Studying a Minibinder for Ribosome-Binding Factor A

The target is ribosome-binding factor A from a Dehalococcoidia bacterium: MTRRTDRINGVLRQEISKLLSHELNDPRLSGVVSITQVETSTDLRRARVYVSVLGDQQEKNTVLSGINSATRFMRRELGERLTIRYVPELSFVLDESLDEAERIFNLMDNLGTNGHSDGDNKG
The starting minibinder, which serves as the first reference: NNEEEKEAKEELKEVRDLLREIIEELKELMEENEDDAEALEEIESRIEELLRHVNEELKRADHPDLKFFRRLRRIVRAMLRAVRRRRRQ

Computed backbone of the complex, before any changes:
């Protein structure tokens, strides 16, 4: 049952990525790194779109605001480019997996530089 | 270009899944508060596999997800260095 939604998810991810990279010149969107995943509902009416964004929380909020302002335009363009009768309603959420990975390696690196006092008798 | 974009789509999903698995393994390692040499070796090998995927993706011209893979490469290289340093201690 998921094979049809997997195909649509991939197509939507690719086309939304193109729109954000090539068709929208909104300065609020400069922090977008990638569209990493699309999850379309089984009835094809809604799609959750995961966005990776560079920057702190404020920059991420700025990107989401810019994307939300452009949602109507993107749905229109998707309808024309994909030649489909109904484009799912798009809901954008942050993908913070890169930020989490970065946080973890920083913790590992800090522990390696700060916390190894092997043998308390070190001088 | 359409064929490269279709392949990039599939690779991004695989890369994202692999990254998530590595993150979970690292979290588990950090929570156990022990440096398990076998776990670190396995994690290093998986990070090297991820880096190979990322480097292959970055060879593609006009990659639609270029910013993502460039940032991911930087992160994965840093993760690899951190794991290797930890194994040597």
The structures and the effects on binding described here are computed from models, and no experiment has tested them.

If F to Y at position 68 and M to V at position 79 were adopted together, would they be worth keeping for binding purposes? No, predicted binding declines sharply, and the reference stays as it is. Both positions lie on the binder's third helix. In the reference, F68 sits against the target's V33, S34, T36 and L98, while M79 meets the target's F105. The model of the variant is too uncertain to show what replaces those contacts, so the cause stays open.

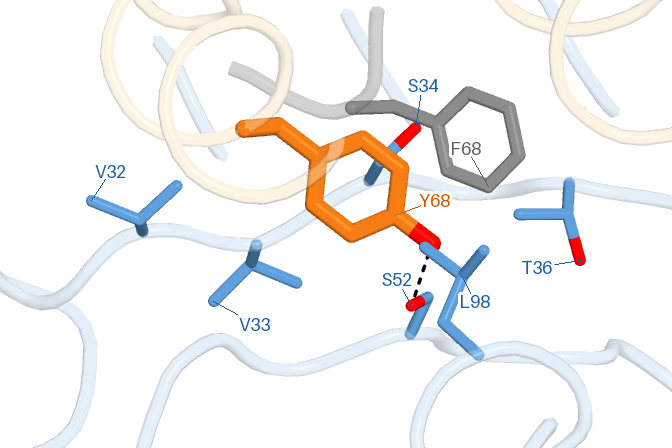
F to Y at position 68, with the old side chain in gray, the new one in orange and target residues including V33, S34, T36 and L98 in blue. Here and below, any dashes link polar atoms that lie close in one sampled model; only those that persist from model to model count as bonds in the text.

Does the variant with E to A at position 5, F to Y at position 68 and M to L at position 79 hold on to the target more tightly? Seemingly not; its predicted grip loosens greatly, and the reference is kept. On the binder's first helix, E5 pairs its charge with the target's K18 and reaches Q14, partly through its own backbone. Alanine has no charge to offer K18, which may contribute. The new pose is again unreliable, so the three mutations can't be told apart.

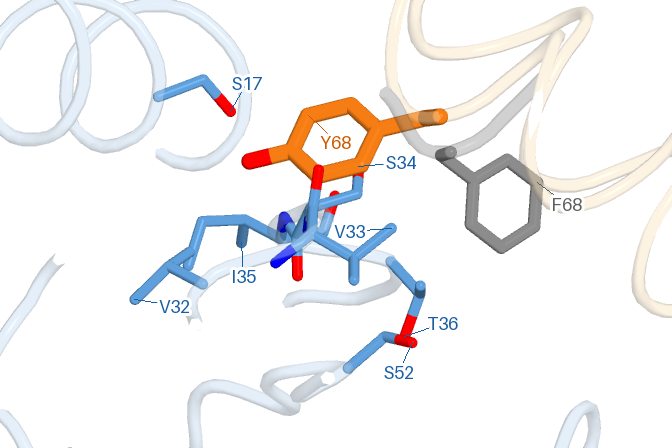
F to Y at position 68, the variant laid onto the earlier design's pose, near the target's V33, S34 and T36.

Is the pair F to Y at position 68 and A to K at position 78 likely to strengthen binding? Yes, likely: the prediction improves, and both mutations pass into the new reference. Y68 still lies against the target's S34, T36 and L98, though it loses V33. On the same helix, K78 touches the target's F105, as A78 did. Lysine's longer chain might cover more of that ring, but the contacts alone don't settle which mutation helps.

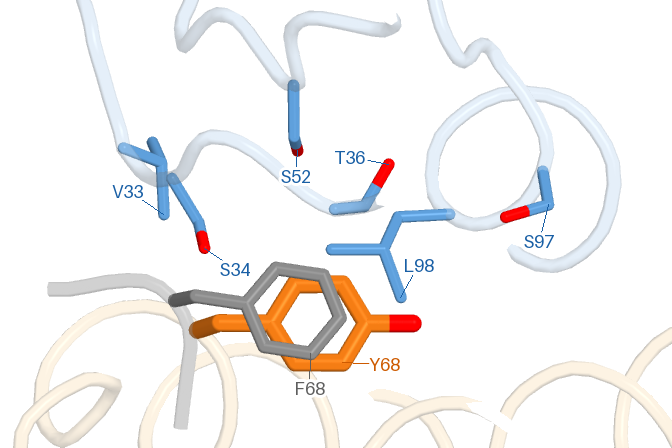
F to Y at position 68, near the target's V33, S34, T36 and L98.

If L to A at position 19, K to R at position 78 and R to L at position 86 were adopted, would they be worth keeping? No, predicted binding drops by a large margin, and all three are dropped. On the first helix, L19 rests on the target's S97; A19 reaches nothing steadily, perhaps because it is too short. R78 gives up F105 for a salt bridge with the target's E102 and a hydrogen bond to N106, while position 86 stays at the edge, near M108. The binder's R16 also loses the target's Q37. The new charge pair evidently doesn't make up for the rest.

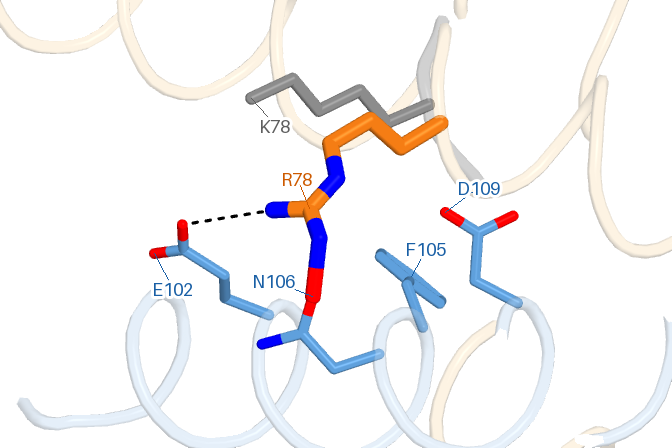
K to R at position 78, near the target's E102, F105, N106 and D109.

Does the variant with K to R at position 27 and Q to M at position 89 hold on more tightly? Seemingly not; its predicted grip stays similar, and the reference is unchanged. On the first helix, K27 forms a salt bridge with the target's E100 and lies along E100 and I104. R27 keeps the salt bridge but not the close packing. Since both side chains are positively charged, a similar result is reasonable. Position 89, at the binder's tail, has no steady contact either way.

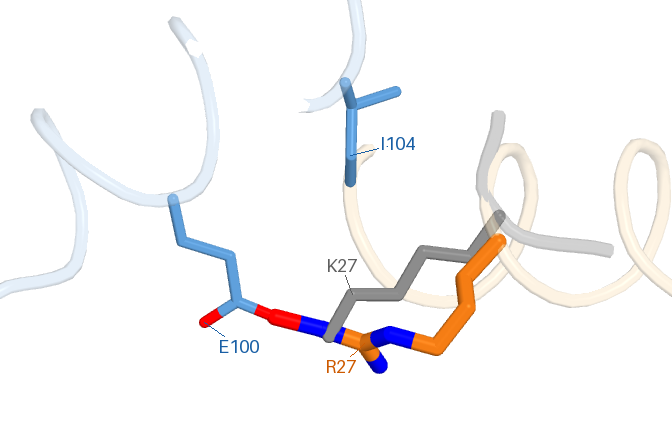
K to R at position 27, near the target's E100 and I104.

Is the pair L to M at position 12 and V to A at position 54 likely to strengthen binding? Yes, likely: the prediction improves, and both mutations join the reference. On the first helix, M12 rests on the target's T36 just as L12 did. Position 54, on the second helix, has no steady contact with the target before or after. The listed contacts therefore don't explain the gain, and neither mutation can claim it.

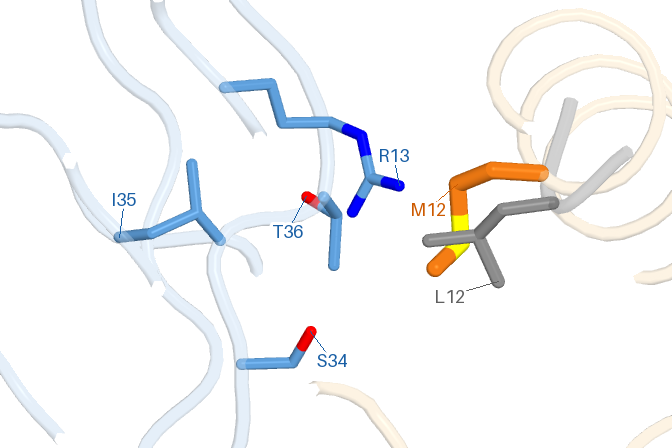
L to M at position 12, near the target's R13, S34, I35 and T36.

If D to V at position 65 and R to T at position 85 were adopted, would they be worth keeping? No, predicted binding declines, and the reference stands. In the loop before the third helix, D65 forms a salt bridge with the target's R13 and a hydrogen bond to S34; V65 only rests on S34. Farther along, R85 pairs with the target's D109, and T85 reaches nothing steadily. Neither replacement carries a charge, so losing two salt bridges is a likely reason, though the whole pose shifts too.

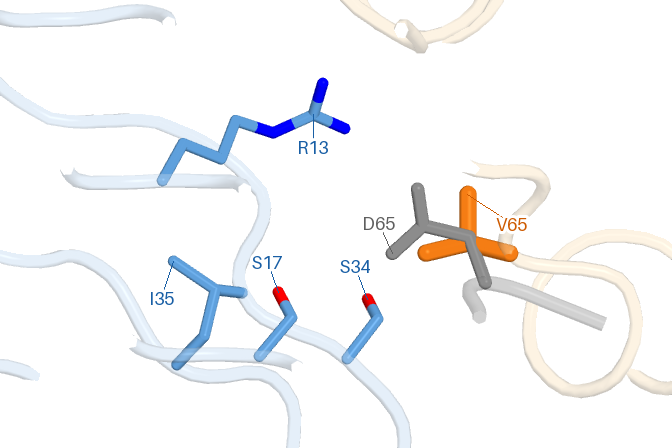
D to V at position 65, near the target's R13, S17, S34 and I35.

Does the variant with P to E at position 64 and Y to L at position 68 hold on more tightly? Seemingly not; its predicted grip loosens greatly, and neither mutation is kept. In the loop, E64 gains contact with the target's S17 and K18 and a hydrogen bond to H22, where P64 had only a light touch. On the third helix, L68 keeps S34 and T36 but loses V33 and L98. Leucine has no aromatic ring, which may be why it covers less of this patch.

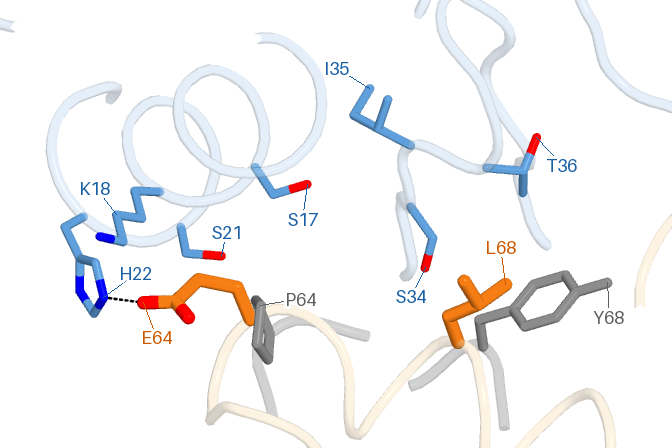
P to E at position 64 and Y to L at position 68, near the target's S17, K18, H22, S34 and T36.

Is the pair Y to F at position 68 and K to Q at position 78 likely to strengthen binding? No, it is probably neutral, so the reference keeps Y68 and K78. F68 meets the same target residues as Y68: V33, S34, T36 and L98. Q78 still touches the target's F105. The aromatic ring remains and only the hydroxyl goes, which suggests that the ring does most of the work at position 68.

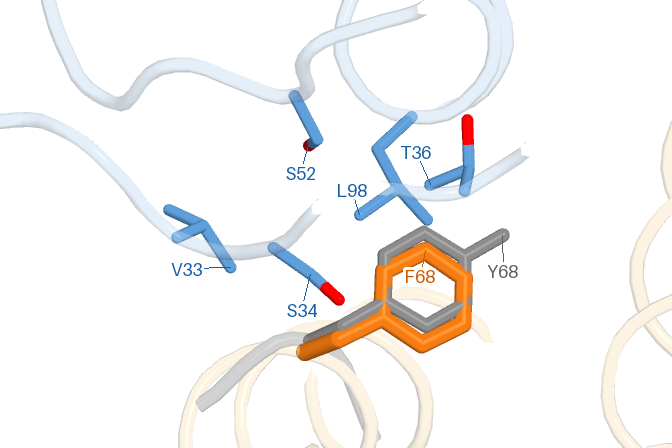
Y to F at position 68, near the target's V33, S34, T36 and L98.

If K to N at position 67 and R to Y at position 85 were adopted, would they be worth keeping? No, predicted binding falls heavily, and both are set aside. At the start of the third helix, K67 lies against the target's V33; the shorter N67 has no steady contact. R85 loses its salt bridge with the target's D109, and Y85, which has no positive charge, finds no steady partner. The binder also settles in a different pose, so the loss can't be pinned on either mutation.

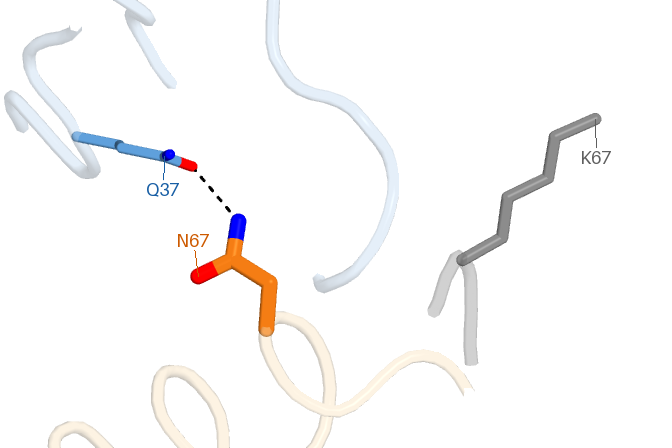
K to N at position 67, the old binder laid onto the new pose, near the target's Q37.

Does the variant with K to E at position 9 and L to M at position 19 hold on more tightly? Seemingly not; its predicted grip stays about the same, and the reference is unchanged. On the first helix, K9 only grazes the target's G10, whereas E9 forms a salt bridge with R13 and a hydrogen bond to Q14. M19 trades the target's S97 for A101. The opposite charges of E9 and R13 suit each other, yet these extra contacts bring no clear predicted gain.

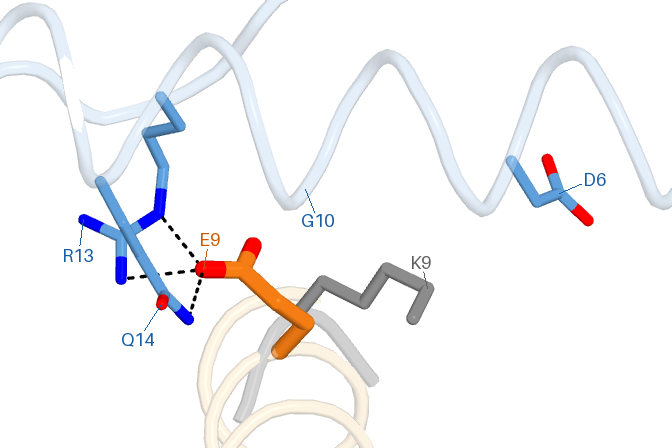
K to E at position 9, near the target's D6, G10, R13 and Q14.

Is the set A to P at position 37, K to A at position 67 and M to V at position 79 likely to strengthen binding? No, probably neutral, and none is carried forward. Position 37, on the second helix, stays clear of the target. A67 loses the target's V33, and V79 has only a slight hold on A101 and F105 where M79 sat firmly on F105. Both new side chains are smaller. Elsewhere, K78 gains a salt bridge with the target's E102, which may offset the thinner contact.

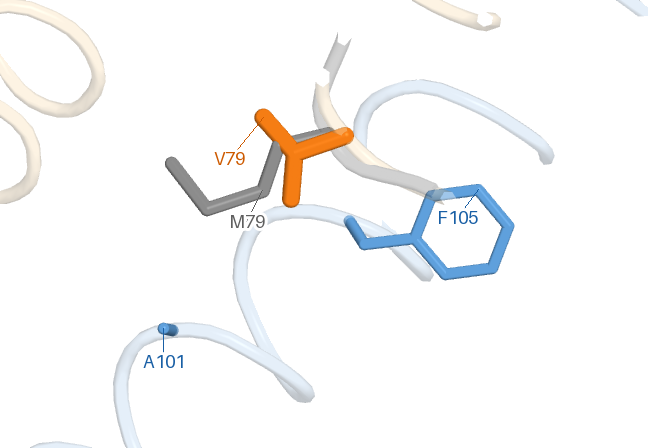
M to V at position 79, near the target's A101 and F105.

If K to R at position 6 and M to F at position 79 were adopted, would they be worth keeping? Not especially; predicted binding barely changes, and the reference remains. Position 6, on the first helix, has no steady contact with either residue. F79 stays against the target's F105, as M79 does. Both are large and nonpolar, which fits the similar result.

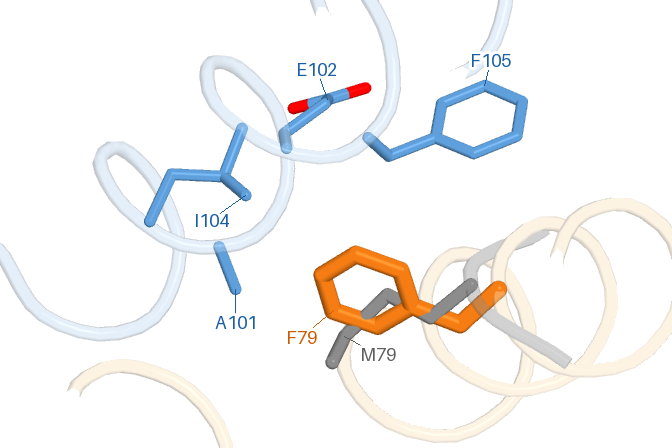
M to F at position 79, near the target's A101, E102, I104 and F105.

Does the variant with E to A at position 5, K to F at position 9 and P to E at position 64 hold on more tightly? Seemingly yes: the prediction improves, and all three mutations enter the reference. In the current pose E5 has no steady contact, while A5 rests on the target's Q14. F9 replaces a light touch on G10 with contact to N9, G10, R13, Q37 and V38. E64 forms a hydrogen bond to the target's H22. The broad nonpolar ring at position 9 is a plausible contributor, but the three mutations aren't separated.

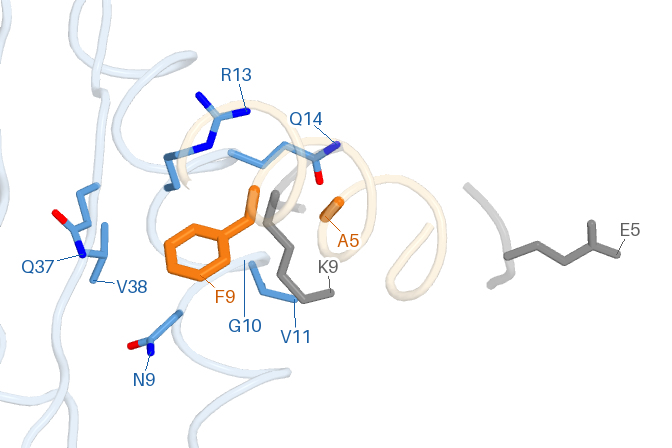
E to A at position 5 and K to F at position 9, near the target's N9, G10, R13, Q14, Q37 and V38.

Is the pair N to S at position 1 and L to M at position 18 likely to strengthen binding? No, probably neutral, and the reference stays put. At the binder's front end, S1 only skims the target's Q14, where N1 had no steady contact. Position 18, on the first helix, doesn't reach the target with either residue. Mutations with so little contact would be expected to change little.

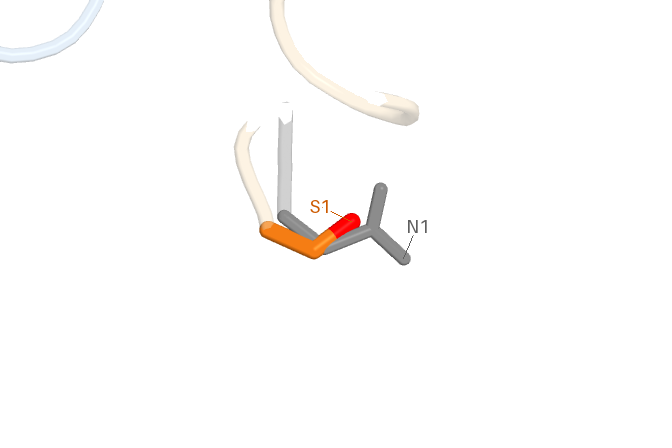
N to S at position 1, with no target residue close enough to be drawn.

If Y to R at position 68 and K to L at position 78 were adopted, would they be worth keeping? No, predicted binding drops by a large margin, and both are rejected. R68 keeps the target's T36 and L98 but loses V33 and S34, and it brings a positive charge close to the target's R13. Repulsion between the two is a likely part of the problem. L78 still touches F105. The pose shifts as well, and F9 loses the target's N9.

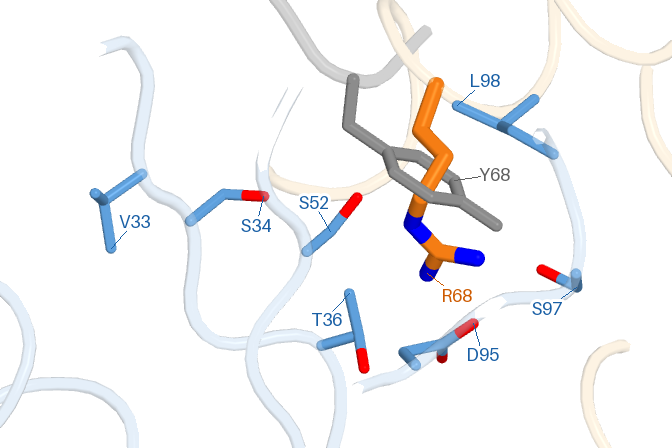
Y to R at position 68, near the target's V33, S34, T36 and L98.

Does the variant with N to S at position 1, L to I at position 26 and K to Q at position 67 hold on more tightly? Seemingly not; its predicted grip stays similar, and the reference is kept. On the first helix, I26 meets the target's I104 and M108 just as L26 did, as might be expected of two nonpolar side chains of equal size. S1 and Q67 make only slight contact at the edge.

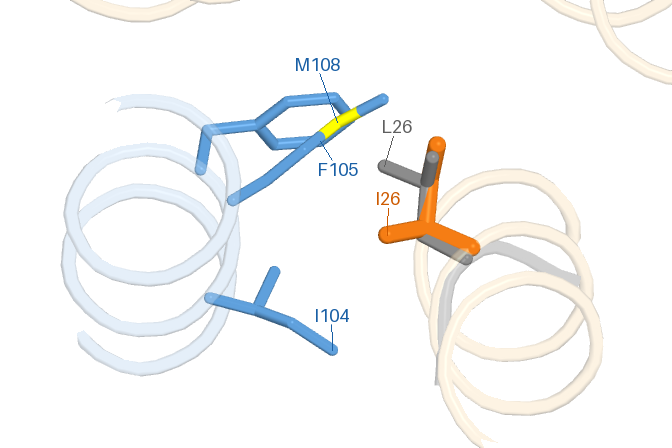
L to I at position 26, near the target's I104, F105 and M108.

The best design overall is therefore the reference that gained A5, F9 and E64, which also carries M12, A54, Y68 and K78. Its predicted binding is far better than that of the starting design: NNEEAKEAFEEMKEVRDLLREIIEELKELMEENEDDAEALEEIESRIEELLRHANEELKRADHEDLKYFRRLRRIVRKMLRAVRRRRRQ

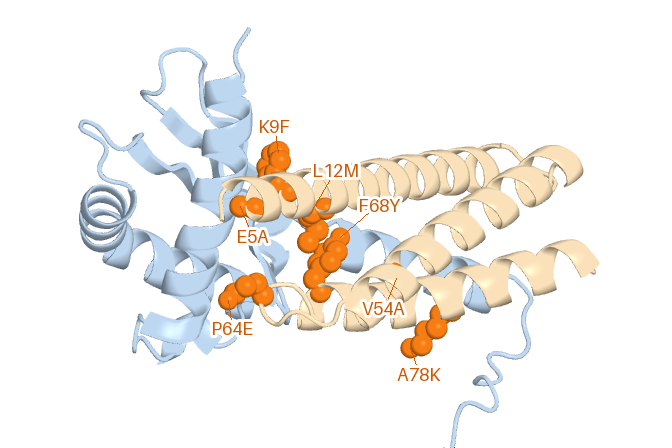
The whole final complex, with the target in pale blue, the binder in pale orange and the side chains that differ from the start as orange spheres.

What does this target want from a binder? The predictions favor an aromatic side chain at position 68, against the target's V33, S34, T36 and L98. Tyrosine and phenylalanine score alike there in the later reference, while leucine and arginine each appear in a design with a large predicted loss. Tyrosine is no guarantee, since it also appears in two early designs that fare badly.

Along the first helix, nonpolar side chains at positions 19, 23, 26 and 30 suit the target's S97, A101, I104, L107 and M108. Leucine or methionine seems acceptable at position 19, and alanine there is a risk. Phenylalanine at position 9 is promising, though it arrived with two other mutations. On the third helix, position 79 tolerates methionine, valine or phenylalanine near F105, and position 78 accepts lysine or glutamine.

Charge matters at the edges. The target's acidic E100 and D109 favor positive side chains at positions 27 and 85, and its R13 favors an aspartate at position 65. What the predictions advise against is removing the charges at 65 and 85, or placing a positive charge at 68 near R13. Those warnings come from designs with paired mutations, so each remains a likely rule, not a proven one.